# Fitting a minibinder to a bacterial macro domain

A site built from strands and a helix poses two chemical problems at once: backbone groups need hydrogen-bond partners, while hydrophobic side chains need cover of a complementary shape. Here that site belonged to a bacterial macro domain-containing protein, and the partner was a 94-residue minibinder. All structures and outcomes were computed predictions, with no experiment to confirm them.

Target: MIALSEGSLLVAPVEALVNAVNTEGVMGKGIALQFKQAFPQMFKDYQAACRIGSIQLGEVHVFDLGGLAGGPRWIINFPTKGYWKSKSKLESIQQGLDDLVRKVDELNIKSIAIPPLGCGLGGL

Starting binder: MKKLKFLGEKKFGILKFDSNEKFVEKFKEAVKAFKDEKIREKRKKKVKKEFKKLGFDDVDDSVLDMVVLMQILQNIGGNKKQKINIKDFYKKEN

Predicted starting complex, target first:
């Protein structure tokens, strides 16, 4: 079942939370800032992955929260923005979705909360 | 001139299935539909018309693509309790 929900994605009753990130090692505004503030160890891991070039458009980054009682197990950082682009934003999102499906399969995930992807603040 | 206010920071989709196998099956179906240019462009034309009704003729493709993706994700269950459109993510500012 899929539903559009309102409120905080971070408290959704799901196994995996999807976070929209850049490839620069910064979670400075919007939903990404909320993730950084709520999950500082995840942010450190993401930042380290960015420094060694492991965060790339078209691939997702997975952080294991350890599955403590009642909370999500996984944070999945989905890159939607990077300044070394060799591909369009649409192509990057499409490839990232392919990788997200693979990770859902690999990690035996049955539920995710997914934010709007590829649409920045400041819209129109 | 009036602006649209982005509401999407508090909006998100929940995908939840009884099994991983069912989730993967349905999620692959949605991604395949989103990657199909004919399906995506047909839906974008409809979304673009909704923006035009609000007085906006020059909407970024990334906004159209995002709305379309959320619509496709909602539809893979076959049960449509709420239509997702631009008003779910934007409102006119006075």
């Amino acid at each position: 079942m899929i539903a559009l929900s309102e409120g905080s994605l971070l408290v959704a009753p799901v196994e995996a939370l999807v976070n929209a990130v850049n490839t620069e090692g910064v979670m400075g505004k919007g939903i990404a800032l909320q993730f950084k503030q709520a999950f500082p160890q995840m942010f450190k891991d993401y930042q380290a992955a960015c420094r060694i070039g492991s965060i790339q458009l078209g691939e997702v980054h997975v952080f294991d929260l350890g599955g403590l009682a009642g909370g999500p197990r996984w944070i999945i950082n989905f890159p939607t923005k990077g300044y070394w682009k060799s591909k369009s934003k649409l192509e990057s999102i499409q490839q990232g979705l392919d990788d997200l499906v693979r990770k859902v399969d690999e990690l035996n995930i049955k539920s995710i909360a997914i934010p709007p992807l590829g649409c920045g603040l400041g819209g129109l | 001139m009036k602006k649209l206010k982005f509401l999407g920071e508090k909006k998100f989709g929940i995908l939840k299935f009884d099994s991983n196998e069912k989730f993967v099956e349905k999620f692959k179906e949605a991604v395949k539909a989103f990657k199909d240019e004919k399906i995506r462009e047909k839906r974008k034309k409809k979304v673009k018309k909704e923006f035009k009704k609000l007085g906006f003729d020059d909407v970024d493709d990334s906004v159209l693509d995002m709305v379309v993706l959320m619509q496709i994700l909602q539809n893979i269950g076959g049960n449509k309790k709420q239509k997702i459109n631009i008003k779910d993510f934007y409102k006119k500012e006075n």

In the starting model, the binder's second strand paired with target strands, its first helix lay along a target helix, and its third helix approached the target loop around Pro116. Each step mutated the template, meaning the best binder so far.

## 1. V31F/I76M

Binder Val31, in the first helix, rested on target Leu97, and Ile76, in the third, on target Ile2. With V31F/I76M, the binder was predicted to rank below the template.

Both contacts survived and Phe31 also reached target Val101, but binder Met66 and Leu73 lost their packing on target Pro116 and Ile114. The new side chains may have displaced the third helix.

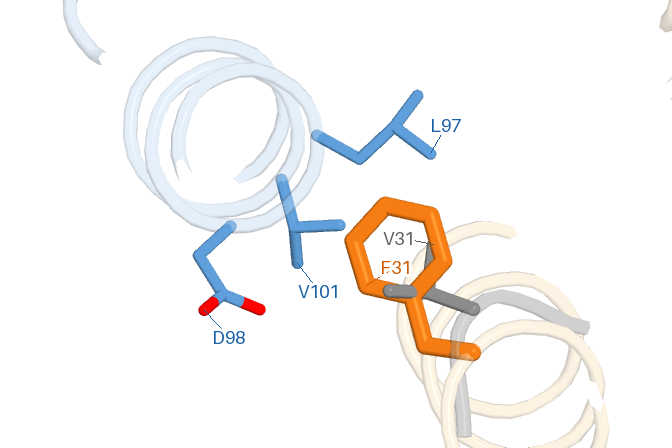
V31F, with the old side chain in gray, the new in orange, and target Leu97, Asp98 and Val101 in blue. These views use one predicted model apiece and draw its polar contacts as dashes; a bond that most other predictions lack is treated as absent in the text.

## 2. K28Q/R40M

Lys28, in the binder's first helix, touched target Val101, while Arg40, in the second, touched target Leu90. K28Q/R40M was predicted to be neutral for binding, and the template stayed.

Gln28 kept its partner, whereas Met40 made no consistent contact, suggesting that the arginine's packing contributed little.

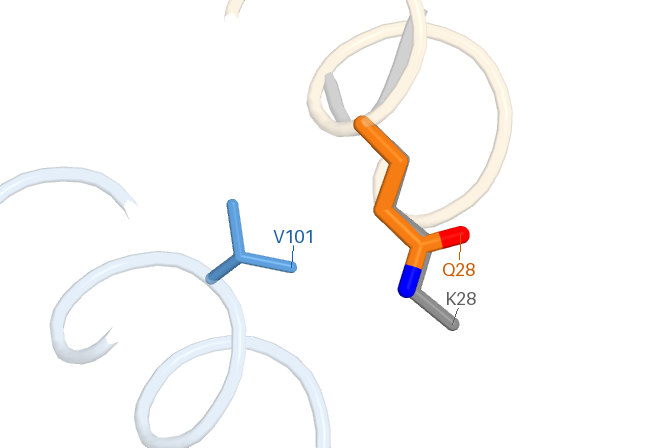
K28Q beside target Val101.

## 3. F6H/F23Y

Phe6, in the binder's first strand, lay against target Cys119 and Leu121. Phe23, in its first helix, met target Val104 and the stretch from Ile109 to Ile112. The computed verdict on F6H/F23Y was a loss.

Neither new ring held a stable contact. Added polarity probably suited these largely hydrophobic surfaces poorly, though the two mutations could not be separated.

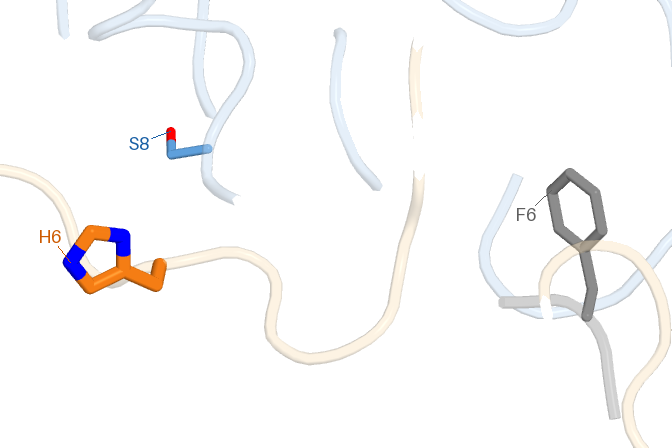
F6H near target Ser8, with the old binder superimposed on the new pose.

## 4. L73R/I76F

In the binder's third helix, Leu73 contacted target Ile114 and Ile76 contacted target Ile2. Once mutated by L73R/I76F, the binder was expected to bind far less strongly.

Both partners were retained, and Arg73 even hydrogen-bonded to the backbone of target Pro115. That bond may not have repaid the cost of placing a charge among hydrophobic groups, and Phe76 may have added crowding.

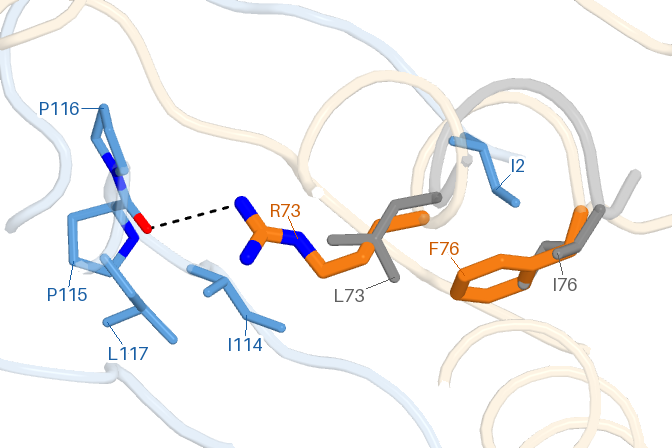
L73R/I76F with target Ile2, Ile114, Pro115 and Pro116.

## 5. K11R/G13L

On the binder's second strand, Lys11 lay against target Glu6, and Gly13 made a backbone hydrogen bond with target Ile114. With K11R/G13L adopted, the target was predicted to be held more tightly, and this became the template.

Arg11 formed a salt bridge with target Glu6, while Leu13 kept the backbone bond and added packing on target Leu4. Either could have reinforced the strand pairing.

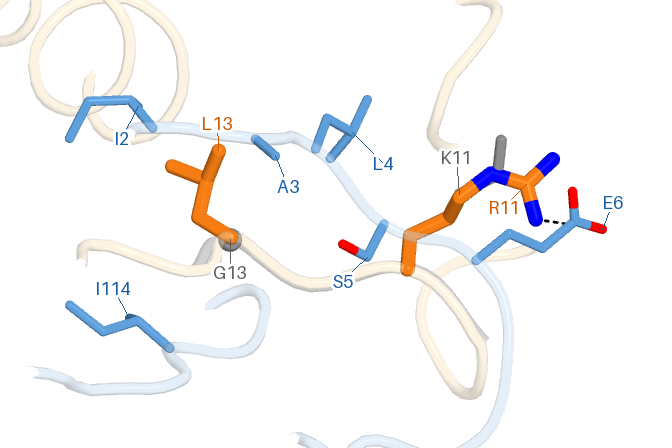
K11R/G13L with target Leu4, Glu6 and Ile114.

## 6. K28H/V31F

Binder Lys28 and Val31, a helical turn apart, touched target Val101 and Leu97, respectively. With K28H/V31F, the modelled binder ranked below the template.

His28 kept its contact and Phe31 again spanned target Leu97 and Val101, but binder Val24 and Phe27 came away from target Val104. Both variants carrying Phe31 had now fared worse, hinting that the ring was too bulky between these helices, although it was never tested alone.

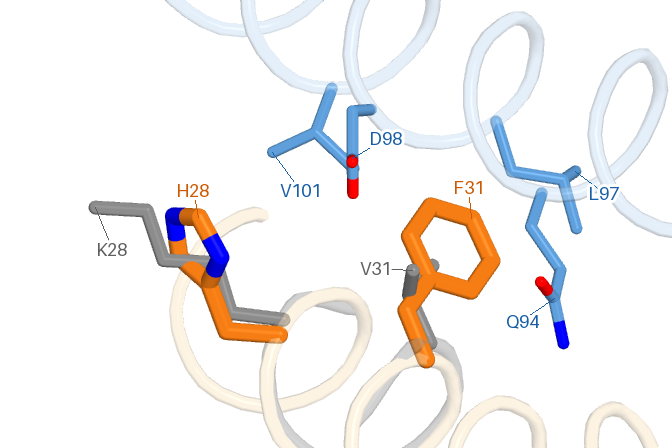
K28H/V31F facing target Gln94, Leu97, Asp98 and Val101.

## 7. F6Y/D65N

In this template, binder Phe6 sat on target Pro116 and Gly120, and Asp65, in the third helix, grazed target Leu90. F6Y/D65N was predicted to benefit binding, and both mutations were carried forward.

Tyr6 lay on target Cys119 and Leu121, as the starting phenylalanine had, while Asn65 remained marginal. A better-seated ring or the removal of a charge might have helped, but the contacts did not settle which.

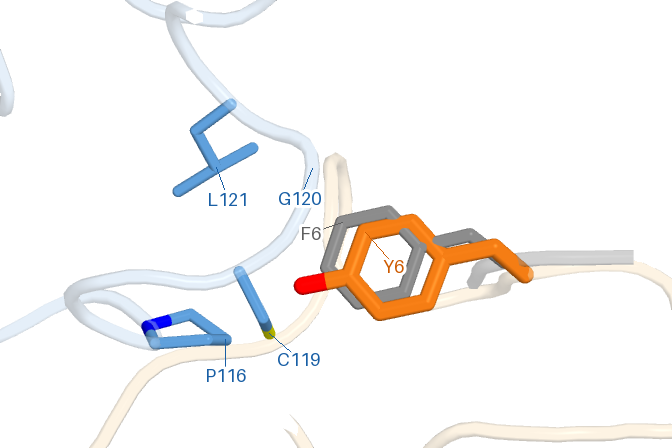
F6Y beside target Pro116, Cys119, Gly120 and Leu121.

## 8. F27L/M70Q

Phe27, in the binder's first helix, covered target Leu100, Val101 and Val104. Met70, in its third, only brushed target Leu4 and Ile114 through Pro116. For F27L/M70Q, the prediction was a loss.

Leu27 no longer reached target Leu100, and Gln70 settled on target Pro116. The smaller residue may have left a gap, or the amide may have been poorly placed in nonpolar surroundings.

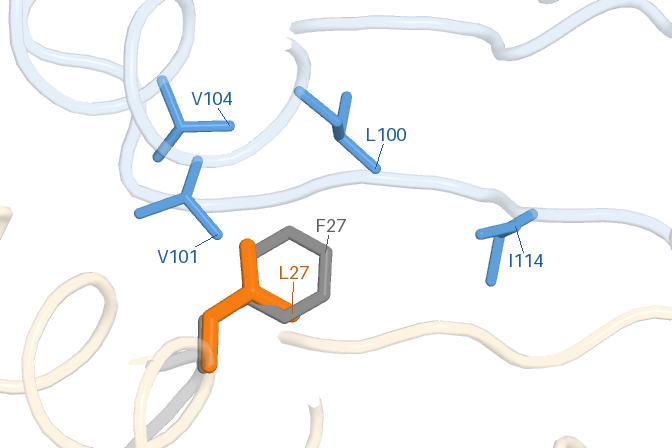
F27L with target Leu100, Val101, Val104 and Ile114.

## 9. S19W/L69W

Ser19, in a binder loop, lay at the fringe of target Lys110, and Leu69, in the third helix, met target Leu97. Mutated by S19W/L69W, the binder was expected to bind less strongly.

Trp19 found no lasting partner and Trp69 gained none, while binder Asn20 lost its hydrogen bond to the backbone of target Val104. The bulky rings probably disturbed their neighbours without adding useful packing.

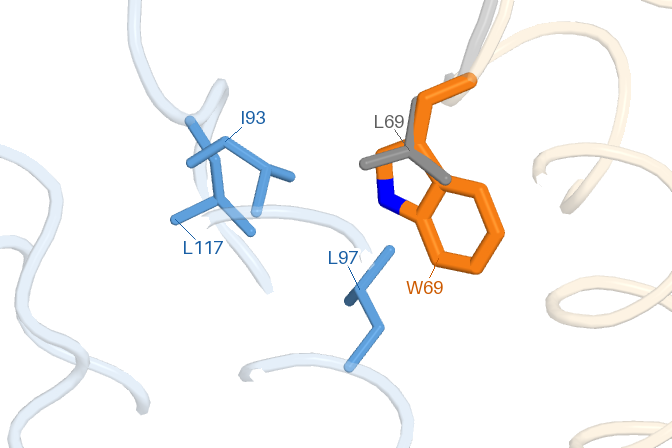
L69W near target Ile93, Leu97 and Leu117.

## 10. F23L/S62D

Binder Phe23 was seated on target Val104, Ile109, Lys110 and Ile112, while Ser62, in the third helix, skimmed target Lys89, Gly118 and Cys119. Under F23L/S62D, the target was predicted to be held about equally tightly, so the template stood.

Leu23 kept the ring's partners, suggesting that an aliphatic side chain could serve here. Asp62 formed a salt bridge with target Lys89, without evident net benefit.

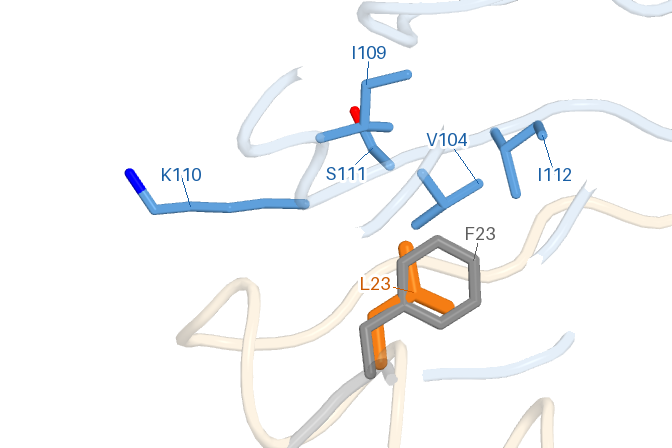
F23L against target Val104, Ile109, Lys110 and Ile112.

## 11. I14T/M70V

Ile14, in the binder's second strand, touched target Met1, Ala12 and Val14 and paired with the backbone of target Ala3. Binder Met70 lay loosely by target Leu4 and Ile114 through Pro116. With I14T/M70V, the binder was predicted to rank far below the template.

Thr14 kept the pairing and hydrogen-bonded to target Ser5 but gave up the packing, and Val70 made no persistent contact. Lost hydrophobic cover at position 14 was a plausible cause, though a beta-branched valine could also have unsettled the third helix.

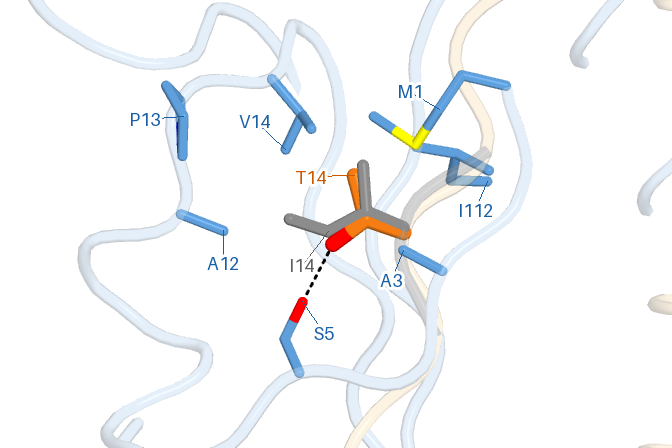
I14T among target Met1, Ala3, Ser5, Ala12 and Val14.

## 12. L13F/N20E

Binder Leu13 lay across target Ile2, Ala3 and Leu4. Asn20, early in the binder's first helix, touched target Asn108 and hydrogen-bonded to the backbone of target Val104 and Ile109. L13F/N20E was predicted to be severely detrimental to binding.

Phe13 preserved the leucine's contacts, but Glu20 lost both hydrogen bonds and sat near target Asp105. A carboxylate cannot donate hydrogen bonds as an amide does, and this, together with charge repulsion, may have contributed, though Phe13 could not be cleared.

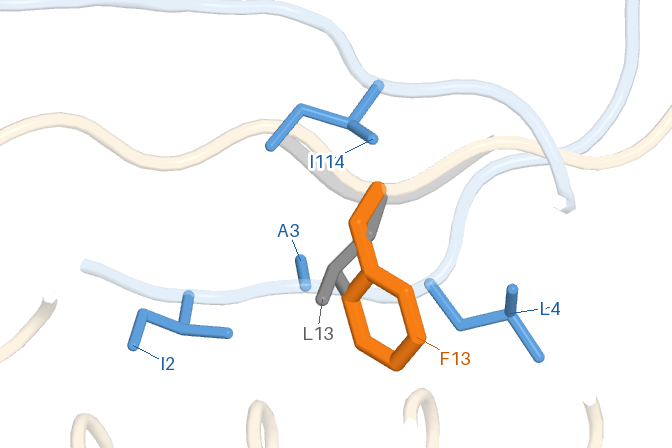
L13F with target Ile2, Ala3, Leu4 and Ile114.

## 13. K10N/S62D

Lys10, in a binder loop, touched target Gly7 and shared a backbone hydrogen bond with it, while binder Ser62 hardly reached target Lys89, Gly118 and Cys119. The computed verdict on K10N/S62D was neutral, and neither was kept.

Asn10 preserved both interactions, and Asp62 again bridged to target Lys89. That bridge had twice brought no net gain, perhaps because pairing the charges only offset their lost hydration.

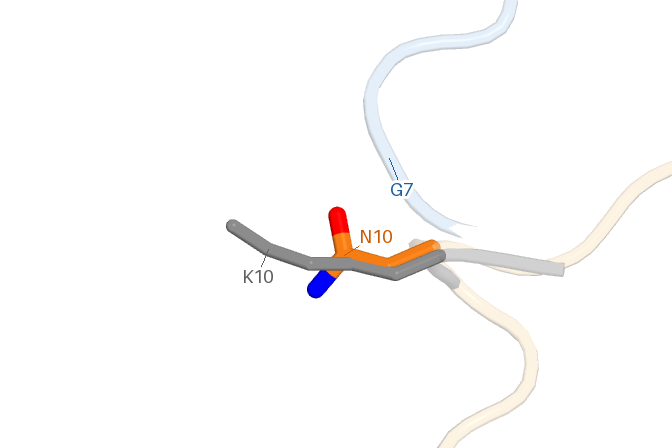
K10N beside target Gly7.

## 14. F34I/K35R

Late in the binder's first helix, Phe34 covered target Leu90, Gln94 and Leu97, while Lys35 touched target Gln94 and formed a salt bridge with target Asp98. With F34I/K35R introduced, weaker binding was expected.

Arg35 reproduced the lysine's interactions. Ile34 kept target Leu97 and made a backbone hydrogen bond to target Gln94, but lost the rest of the ring's packing. Its shorter reach was a possible explanation.

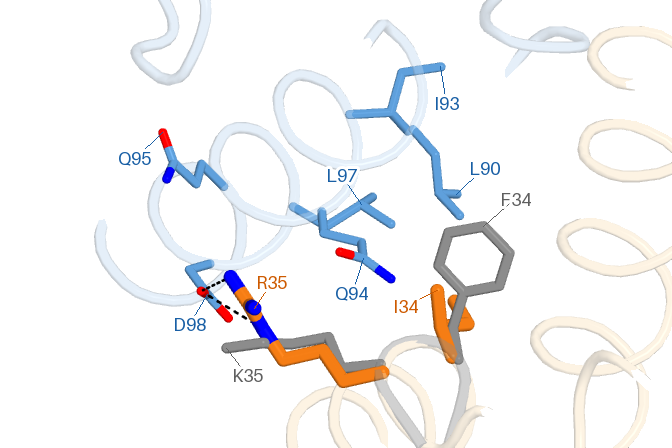
F34I/K35R along target Leu90, Gln94, Leu97 and Asp98.

## 15. E9Q/K28W

Glu9, in a binder loop, made only glancing contact with target Gly7, Gly30, Ile31 and Leu121, and binder Lys28 rested on target Val101. With E9Q/K28W in place, the predicted grip on the target was about the same, and the template was retained.

Gln9 stayed peripheral, while Trp28 spread over target Asp98, Val101 and Arg102. Extra contact at this partly charged patch apparently offered little.

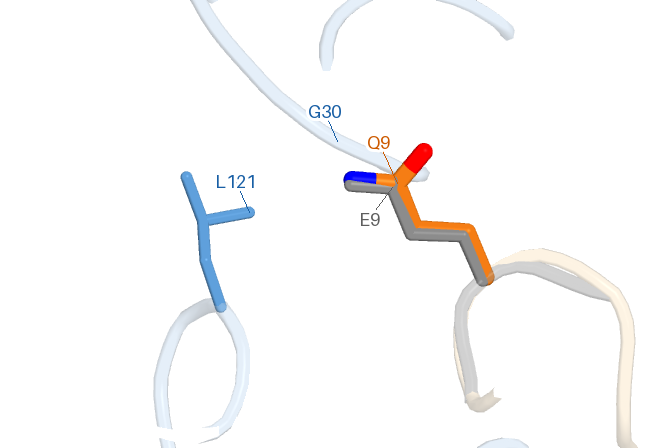
E9Q near target Gly30 and Leu121.

## 16. F23E/M66F

Binder Phe23 occupied the patch formed by target Val104, Ile109, Lys110 and Ile112, and Met66, in the third helix, met target Pro116 and Cys119. With F23E/M66F, the modelled binder ranked far below the template.

Phe66 kept the methionine's partners, but Glu23 left the patch and merely grazed target Met1. This fitted a need for a nonpolar residue at position 23, since leucine had stayed seated and tyrosine had not, although Phe66 may have shared the blame.

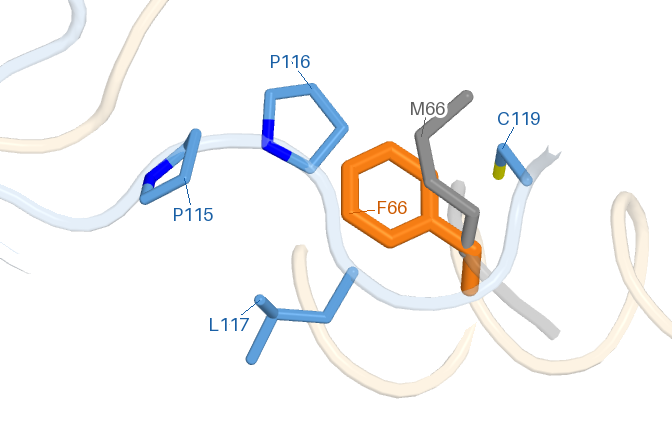
M66F with target Pro115, Pro116, Leu117 and Cys119.

## 17. E9D/K16E

Binder Glu9 hovered near target Gly7 and Gly30. Lys16, ending the binder's second strand, paired with the backbone of target Met1, touched target Met1 and Ser111, and hydrogen-bonded to the backbone of target Pro13. E9D/K16E was predicted to be neutral for binding and was not adopted.

Asp9 remained peripheral. Glu16 lost the bond to target Pro13 but kept the strand pairing, which probably mattered more than the side chain's charge.

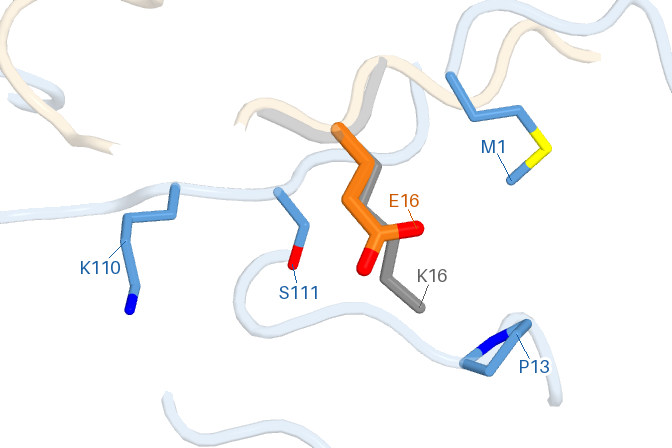
K16E with target Met1, Pro13, Lys110 and Ser111.

## What the target asked of a binder

The best design carried F6Y/K11R/G13L/D65N, from steps 5 and 7. It was predicted to bind better than the start, with a confidently modelled interface.

Final binder: MKKLKYLGEKRFLILKFDSNEKFVEKFKEAVKAFKDEKIREKRKKKVKKEFKKLGFDDVDDSVLNMVVLMQILQNIGGNKKQKINIKDFYKKEN

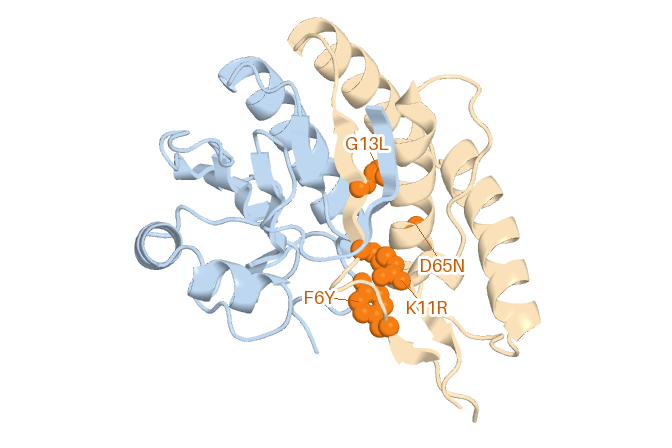
The final complex, with the target in pale blue, the binder in pale orange, and the side chains changed from the start as orange spheres.

Because the mutations came in pairs, preferences at single positions remained inferences. The predictions favored a binder strand, from Phe12 to Lys16, hydrogen-bonded to the target's backbone and bearing hydrophobic side chains at positions 12 to 15, including leucine at 13 and isoleucine at 14. Next to it, they favored Arg11 opposite target Glu6.

Along the binder's first helix, they favored an amide at 20 for the target backbone, phenylalanine or leucine at 23, phenylalanine at 27 and 34, and a compact valine at 31. Elsewhere, the best model combined Tyr6 on the target loop with an uncharged Asn65 and nonaromatic, hydrophobic residues at binder positions 66, 69, 70, 73 and 76.

Binder positions 9, 10, 16, 28, 40 and 62 tolerated some substitutions without predicted gain. The predictions argued against charge at 23 or 73, an acid at 20, a polar residue at 14, and larger rings where an aliphatic side chain already fitted.